# A nanobody against a RelE/ParE family toxin

## The starting complex

The starting design was a nanobody modelled with all three of its CDR loops against a mostly helical face of the target, a type II toxin-antitoxin system RelE/ParE family toxin from the DPANN group. Every structure and outcome described here was computed, and no binding was tested experimentally. Residues are numbered sequentially along each chain, without an antibody numbering scheme.

Target sequence: MSYQLKWSNLALESLEKLPFEIAERILKKLDQVKENPKHFIEGLVGLDFKKVRVGDYRVLVDLLENEKIIAIRDLGHRKNIYKKYKTD

Starting nanobody: QVQLVETGGGLVQPGGSLRLSCAASGFSVNVLAMGWARQVPGKGLEWVSYIRATGGTYYQDSVKGRFTISRDNAKSTVYLQMNSLKPEDTAVYYCATVRNPRGGRPQFASWGQGTQVTVSS

Predicted complex (target, then binder):
């Protein structure tokens, strides 16, 4: 059974800032992830949310297995995206 | 591959109304900013309106109050309701994706083929 994507406003704002070709690649990857989330979704050390890799970009997600929802928290370039979430 | 198809253009008298539709395939219209631009005869391309994925709507001053952009996520379609049409609204209208909106002047990216709107007596 395919998962549903649920986008935060922050993630939508991040997506619309990207060059269209990159945004399209991210959307295509997420279509694959919906069908096989455990194959693509990776954990993060010290954080309770997870990631999907798309080239040099990262999509930060929560995997809600009971609801069959992938909640998209944020996305951005791997060099920058984690700066918001470093609390240690 | 994203594809956008505009419909709903035609000939209308001044003061009349038209609703343009932009059917999108390859993505949901609710995850990207979408908008309308127009090619006026003898002039360059100018932006008309856009709607952000987060829901905000924006209009060029010359159409504000007369045009309304909206979307139907279930149909993957963006609309432009055009009321109180004037001869200067005559143009080919294009639907497009919008990148990096900056408070009213959008950057358009992927485009449709366009639909002709003619406002004439």
């Amino acid at each position: 059974m395919s998962y549903q994507l649920k986008w935060s406003n922050l993630a939508l704002e991040s997506l619309e800032k990207l060059p269209f070709e990159i945004a399209e690649r991210i959307l295509k990857k997420l279509d694959q992830v919906k069908e096989n989330p455990k194959h693509f979704i990776e954990g993060l050390v010290g954080l309770d949310f997870k990631k999907v890799r798309v080239g040099d970009y990262r999509v930060l997600v929560d995997l809600l297995e009971n609801e069959k929802i992938i909640a998209i928290r944020d996305l951005g370039h791997r060099k920058n995206i984690y700066k918001k979430y470093k609390t240690d | 591959q994203v594809q956008l198809v505009e419909t709903g253009g035609g000939l209308v008298q001044p003061g009349g109304s038209l609703r343009l539709s932009c059917a999108a395939s390859g993505f949901s219209v609710n995850v990207l900013a979408m908008g309308w631009a127009r090619q006026v005869p003898g002039k360059g391309l100018e932006w008309v309106s856009y709607i952000r994925a987060t829901g905000g709507t924006y209009y060029q001053d010359s159409v504000k109050g007369r045009f309304t952009i909206s979307r139907d996520n279930a149909k993957s379609t963006v609309y432009l309701q055009m009321n109180s049409l004037k001869p200067e609204d005559t143009a080919v209208y294009y639907c497009a994706t919008v990148r990096n909106p900056r408070g009213g002047r959008p950057q358009f990216a992927s485009w449709g083929q366009g639909t002709q709107v003619t406002v004439s007596s």

In CDR1, Val31 lay against the target's Trp7, Leu12 and Leu27, and Leu32 against its Leu15, Phe20 and Leu27. In CDR2, Arg52 formed a salt bridge with target Glu16, while Ala53 and Thr54 covered target Leu12, with Thr54 also reaching Asn9.

CDR3 ran along the neighbouring surface. Arg99 rested on the target's Leu18–Pro19 loop, Asn100 made a backbone-to-backbone hydrogen bond with target Glu16, and Pro101 leaned on the same glutamate. Thr97, Ala109 and Ser110 gathered around target Phe20, joined by framework Val2, which also met target Glu24.

## The CDR loops along the helical face

The first round put alanine in place of Pro101 in CDR3, and the variant came out ahead in the prediction. Proline had only rested against target Glu16, whereas alanine formed a backbone hydrogen bond to it. The binder's Arg99 also gained a hydrogen bond to the backbone of target Leu18. Alanine has the amide hydrogen that proline lacks and constrains the chain less, which may have helped the loop settle. This variant became the working design.

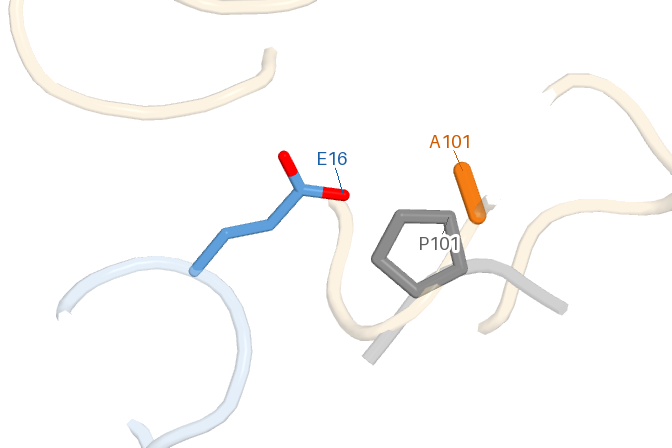
Alanine in place of Pro101 beside target Glu16, with the old side chain in gray, the new one in orange and target residues in blue, as in the other close-ups. Dashes in these pictures mark polar contacts in a single prediction; some don't hold up in repeat predictions, and the text doesn't count them.

Aspartate in place of Ser110, also in CDR3, ranked far lower. Serine had sat against target Phe20, and the variant could not be placed on the target with confidence. A carboxylate is costly to strip of water and was probably a poor neighbour for the aromatic ring.

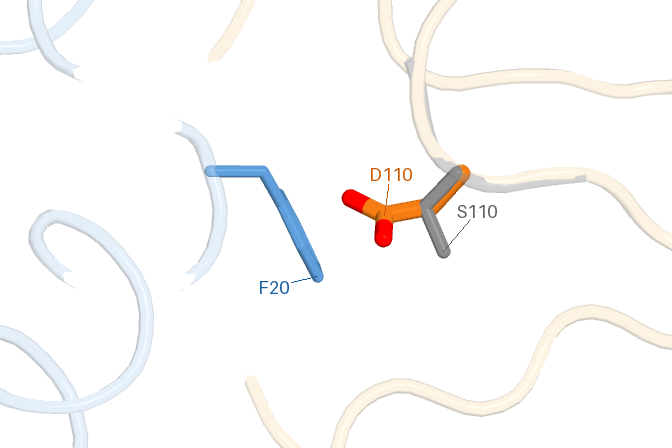
Aspartate in place of Ser110 near target Phe20, with the variant laid onto the earlier design's pose.

Round 3 combined aspartate in place of Asn30 and glycine in place of Ala33, both in CDR1, with glycine in place of Asn100. It fell far behind in the prediction and gave no reliable pose. Ala33 had been in contact with target Glu16, while Asn30 only grazed target Leu12 and Asn100 lay lightly against target Glu16 and Lys17. The glycines may have loosened the loops, but no single substitution could be blamed.

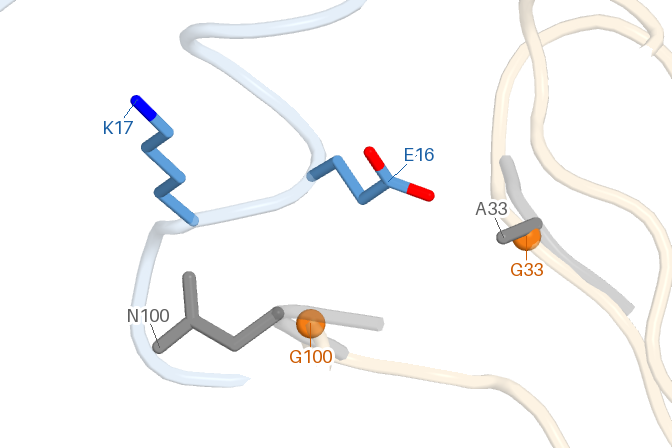
Glycine in place of Asn100 and of Ala33, with target Glu16 and Lys17.

With glycine in place of Leu32, the design ranked far lower. This CDR1 leucine had bridged the target's Leu15 and Leu27, and without it the model found no convincing placement. Removing the side chain presumably left a gap in the hydrophobic centre of the interface.

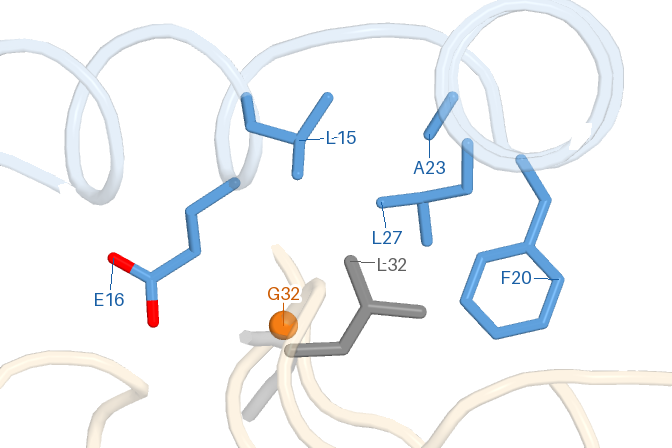
Glycine in place of Leu32, facing target Leu15, Glu16, Phe20, Ala23 and Leu27.

Valine in place of Ala53 in CDR2 came out far behind. Alanine had fitted against target Leu12, but the valine variant had no dependable pose. Both residues are nonpolar, so the likely difficulty was room for a branched side chain so close to the target helix.

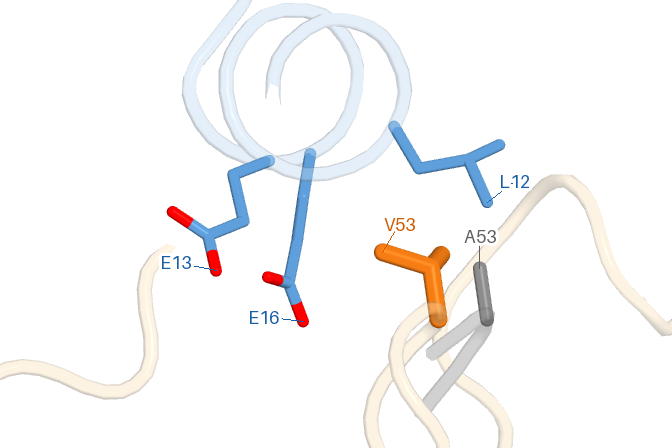
Valine in place of Ala53, near target Leu12, Glu13 and Glu16.

## CDR1 and CDR3 around target Phe20

In round 6, isoleucine in place of Phe27 in CDR1 ranked higher. The phenylalanine had touched target Leu27, whereas isoleucine lay against the target's Phe20, Glu24 and Lys28. A compact, branched side chain seemed to suit the surface formed by that ring and the aliphatic parts of the charged residues. The substitution was carried forward.

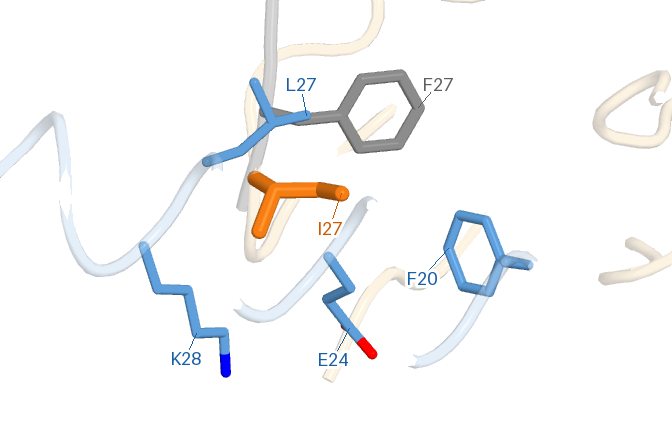
Isoleucine in place of the binder's Phe27, with target Phe20, Glu24, Leu27 and Lys28.

Round 7 brought asparagine in place of Ser28, asparagine in place of Arg99 and phenylalanine in place of Asn100, and came out far ahead in the prediction. CDR1 position 28 only brushed target Leu27, before and after. Arg99 had spread across target Lys17, Leu18 and Pro19, hydrogen bonding to the backbone there, while Asn99 kept only a contact with Leu18. Phe100 retained the backbone hydrogen bond with target Glu16 and also packed against that residue.

Nearby, the binder's Ala101 exchanged its hydrogen bond to target Glu16 for contact with target Leu18 and Pro19, and Ala33 lost touch with Glu16. CDR3 appeared to have reseated itself, although this round alone could not apportion the credit. All three substitutions entered the working design.

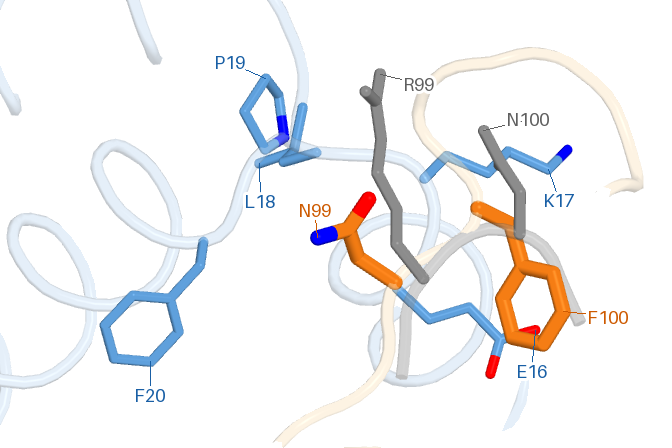
Asparagine in place of Arg99 and phenylalanine in place of Asn100, along target Glu16 to Phe20.

Threonine in place of Ile27 ranked about level with the working design. It traded isoleucine's packing on target Phe20, Glu24 and Lys28 for a hydrogen bond to Glu24, and the binder's Leu32 picked up contact with Phe20. Threonine is also branched at the beta carbon, and its polar contact may have offset the lost packing. Isoleucine was retained.

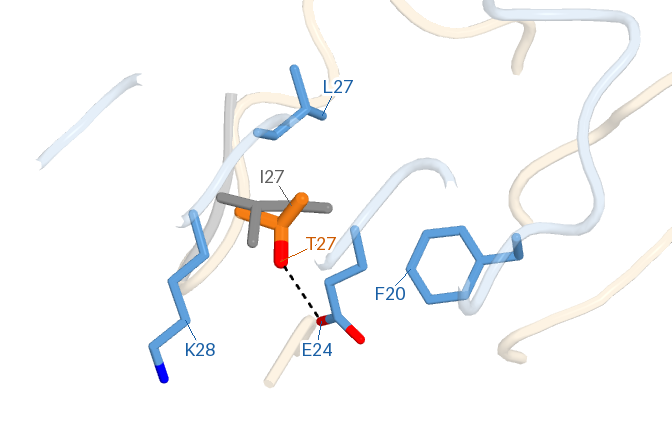
Threonine in place of Ile27, with target Phe20, Glu24, Leu27 and Lys28.

Arginine in place of Asn99, a return to the starting residue, ranked lower. Where asparagine had simply rested on target Leu18, arginine hydrogen bonded to the backbone of target Leu15 and Leu18 and lay against Glu16 and Phe20. However, the binder's Ala101 lost target Leu18, and Ile27 shifted from target Lys28 to Leu27. The long side chain may have disturbed its neighbours' fit. This reversal showed that asparagine was preferred in the current loop, despite making less contact.

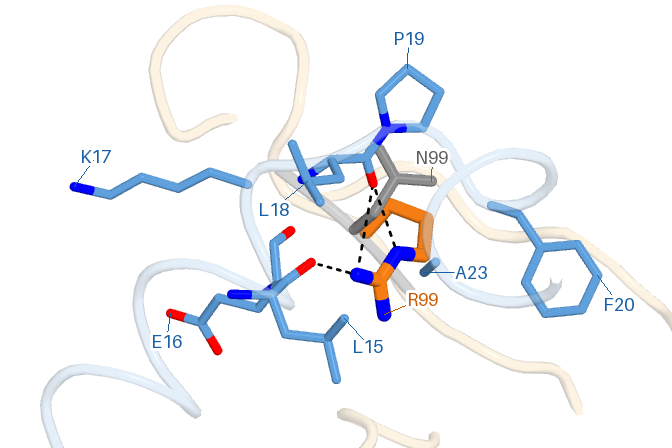
Arginine in place of Asn99, with target Leu15 to Phe20 and Ala23.

## CDR2 and CDR3 around target Glu16

Tyrosine in place of Arg52 came out behind. The salt bridge with target Glu16 gave way to simple packing, and the binder's Thr54 lost contact with target Leu12. A neutral ring could reach the glutamate but offered no countercharge, which plausibly accounted for the decline.

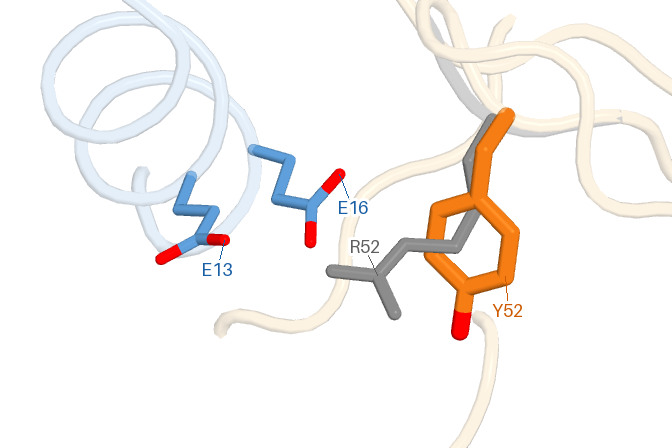
Tyrosine in place of Arg52, near target Glu13 and Glu16.

Round 11 placed alanine in place of Phe100 and ranked far lower. Both the packing and the backbone hydrogen bond with target Glu16 disappeared, leaving only glancing contact with Glu16 and Lys17. The binder's Asn99 and Ala101 also lost target Leu18, with Asn99 moving to Pro19. As a lone substitution, this showed that Phe100 mattered, perhaps because its bulk held this arrangement of CDR3 against the target.

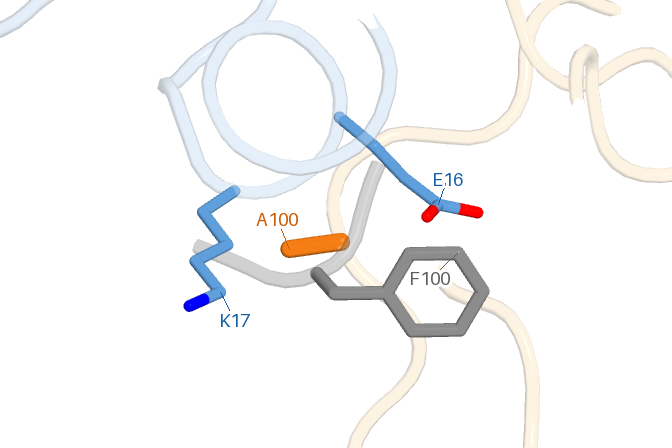
Alanine in place of Phe100, beside target Glu16 and Lys17.

Methionine in place of Asn99, lysine in place of Phe100 and methionine in place of Ala109 together came out far behind. Met99 moved from target Leu18 to Pro19 and Phe20, and Met109 pressed on Phe20, which alanine had scarcely reached. Lys100 hardly met target Glu16 despite its opposite charge, and the backbone hydrogen bond was gone. In CDR1, Ile27 lost target Phe20 and Lys28, and Leu32 lost target Leu15. The methionines may have crowded Phe20, though their effect was inseparable from the loss of Phe100.

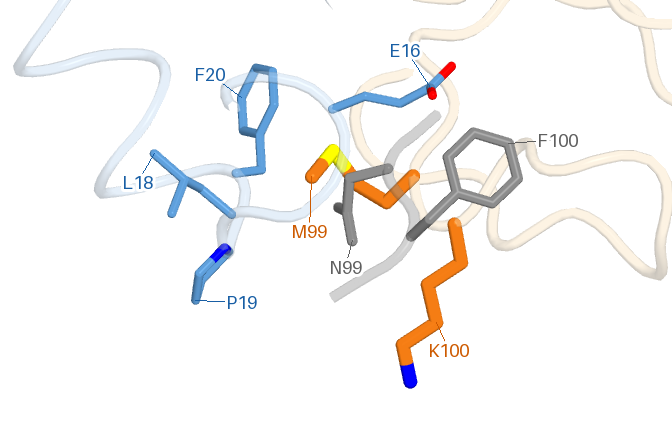
Methionine in place of Asn99 and lysine in place of Phe100, with target Glu16, Leu18, Pro19 and Phe20.

## The hydrophobic patch and its polar rim

Round 13 combined alanine in place of Val31, threonine in place of Gly56 and asparagine in place of Phe100, and ranked far lower. Valine had spanned the target's Trp7, Leu12, Leu15 and Leu27, of which alanine reached only Trp7. CDR2 position 56 made no lasting contact in either form. Asn100 kept the backbone hydrogen bond with target Glu16 but not the packing, and the binder's Asn99 and Ala101 came away from target Leu18. Reduced packing in either CDR1 or CDR3 could have been responsible.

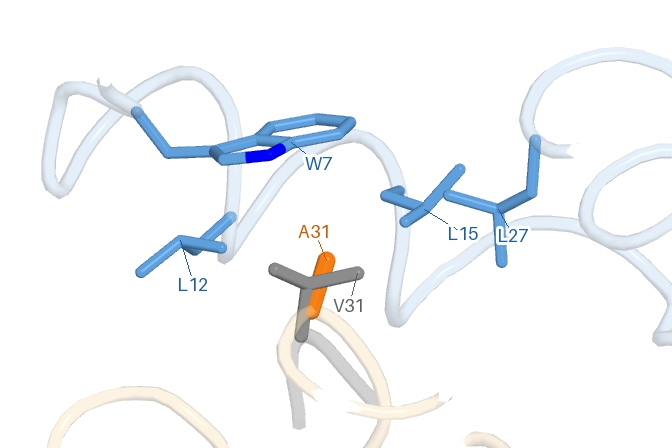
Alanine in place of Val31, with target Trp7, Leu12, Leu15 and Leu27.

A variant with leucine in place of Val31, asparagine in place of Thr54 and tyrosine in place of Phe100 landed far behind in the prediction. Leu31 held target Trp7 and Leu12 but missed Leu15 and Leu27. Asn54 gave up threonine's contact with target Leu12, and the adjacent Ala53 lost it too. Tyr100 preserved the backbone hydrogen bond without packing on target Glu16. Fairly conservative substitutions had thus thinned the contacts of every loop, with their individual shares unresolved.

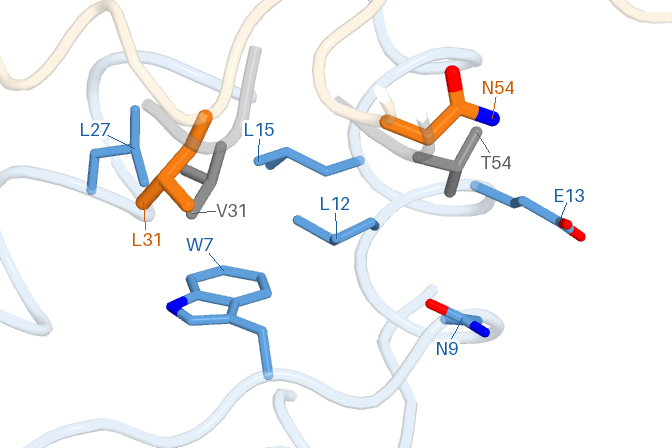
Leucine in place of Val31 and asparagine in place of Thr54, with target Trp7, Asn9, Leu12, Glu13, Leu15 and Leu27.

Serine in place of Arg52 ranked lower. Short and uncharged, it made only slight contact with target Glu16. The binder's Ala53 gained a backbone hydrogen bond to that glutamate, but this apparently did not make up for the missing salt bridge.

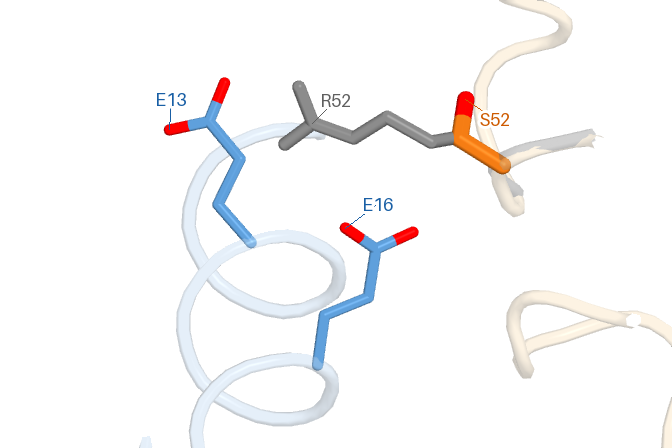
Serine in place of Arg52, near target Glu13 and Glu16.

Glutamate in place of Ile27 came out behind. It abandoned the target's Phe20, Glu24 and Lys28 for a salt bridge with target Lys34. Meanwhile the binder's Val2 lost target Phe20, and Leu32 lost target Leu15 and Leu27, although Asn28, Asn99 and Ala109 gained contacts. The new ion pair seemed to come with a shifted pose that sacrificed central hydrophobic packing.

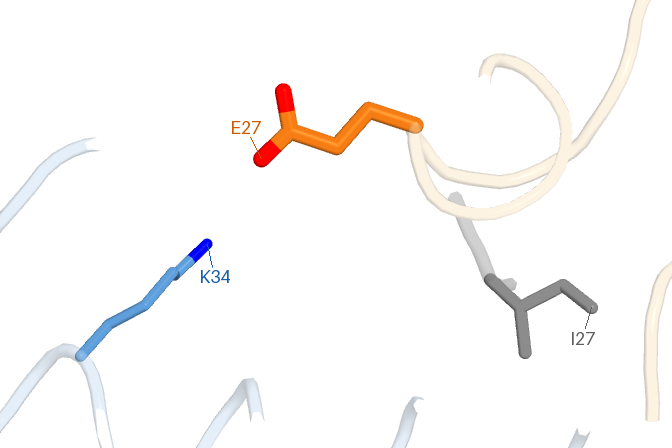
Glutamate in place of Ile27 with target Lys34, the old binder laid onto the new pose.

In round 17, methionine in place of Arg52, leucine in place of Phe100 and arginine in place of Ser110 ranked lower. Met52 lay against target Glu16 but could form no salt bridge. Leu100 kept both the backbone hydrogen bond and the packing on Glu16, and Arg110, like serine, contacted target Phe20. The decline resembled those seen with tyrosine or serine at position 52, hinting that the other two substitutions were tolerated, though neither was tried alone.

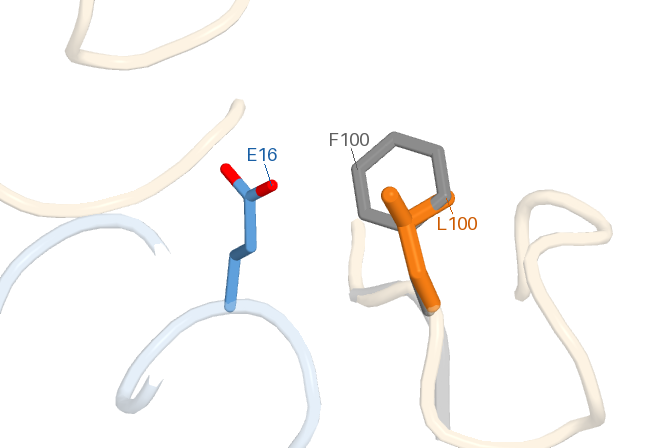
Leucine in place of Phe100, beside target Glu16.

Leucine in place of Val31, this time by itself, came out behind in the prediction. It still reached the target's Trp7, Leu12 and Leu27 but lost Leu15. The binder's Ile27 moved from target Lys28 to Leu27, and Leu32 gained target Phe20. The patch appeared to suit valine's compact shape better than a longer side chain.

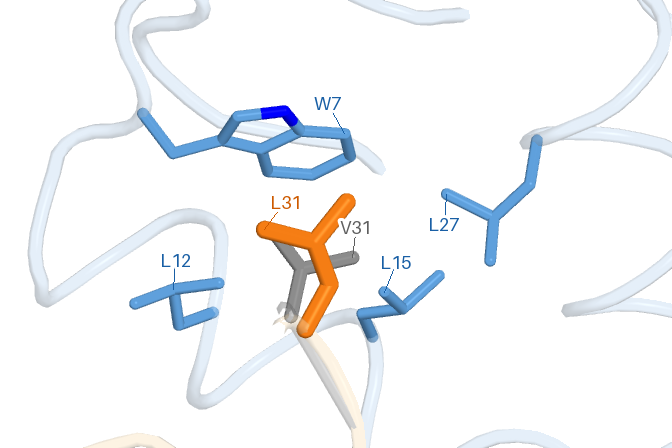
Leucine in place of Val31, with target Trp7, Leu12, Leu15 and Leu27.

Histidine in place of Arg52 ranked far lower, and the variant could not be positioned reliably. Histidine is shorter than arginine and mostly neutral at physiological pH, making it an unlikely ionic partner for target Glu16. The contacts did not explain why it fared worse than tyrosine or serine.

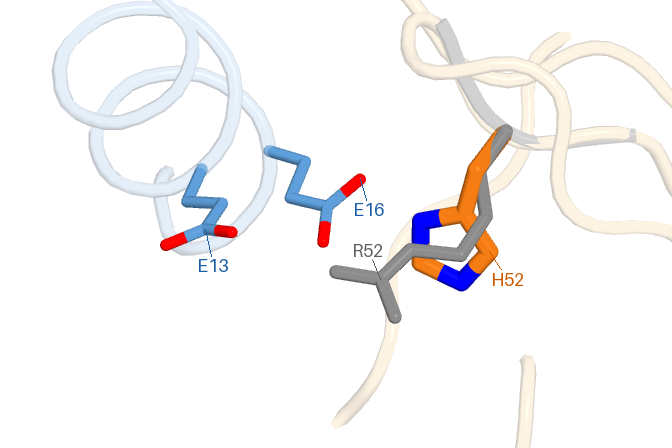
Histidine in place of Arg52 near target Glu13 and Glu16, with the variant laid onto the earlier design's pose.

## The interface as a whole

The best design overall was the working design from round 7, carrying Ile27, Asn28, Asn99, Phe100 and Ala101. It ranked far higher than the starting nanobody, and its interface was predicted with confidence.

Final nanobody: QVQLVETGGGLVQPGGSLRLSCAASGINVNVLAMGWARQVPGKGLEWVSYIRATGGTYYQDSVKGRFTISRDNAKSTVYLQMNSLKPEDTAVYYCATVNFARGGRPQFASWGQGTQVTVSS

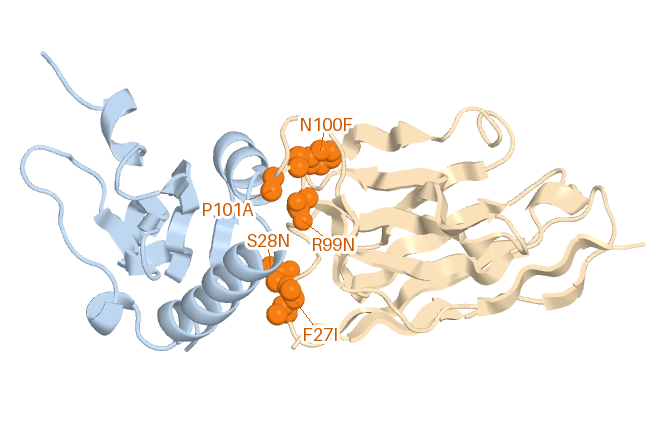
The whole final complex, with the target in pale blue, the binder in pale orange and the side chains that differ from the start as orange spheres.

The predictions favored closely fitted nonpolar side chains over the target's Trp7, Leu12, Leu15 and Leu27: valine at binder position 31, leucine at 32 and a small alanine at 53. Beside target Phe20 and Glu24, binder position 27 did best with a beta-branched residue, either isoleucine or threonine. Target Glu16 was best served by a salt bridge from Arg52, together with a backbone hydrogen bond and hydrophobic packing from Phe100. Against the target's Leu18–Pro19 loop, the compact Asn99 and Ala101 were preferred.

The predictions disfavored replacing Arg52 with a neutral residue, stripping the side chain at 32 or 100, enlarging 31 or 53, and putting acidic residues at 27 or 110 near target Phe20. New polar contacts were a poor bargain when they came at the expense of the surrounding hydrophobic fit.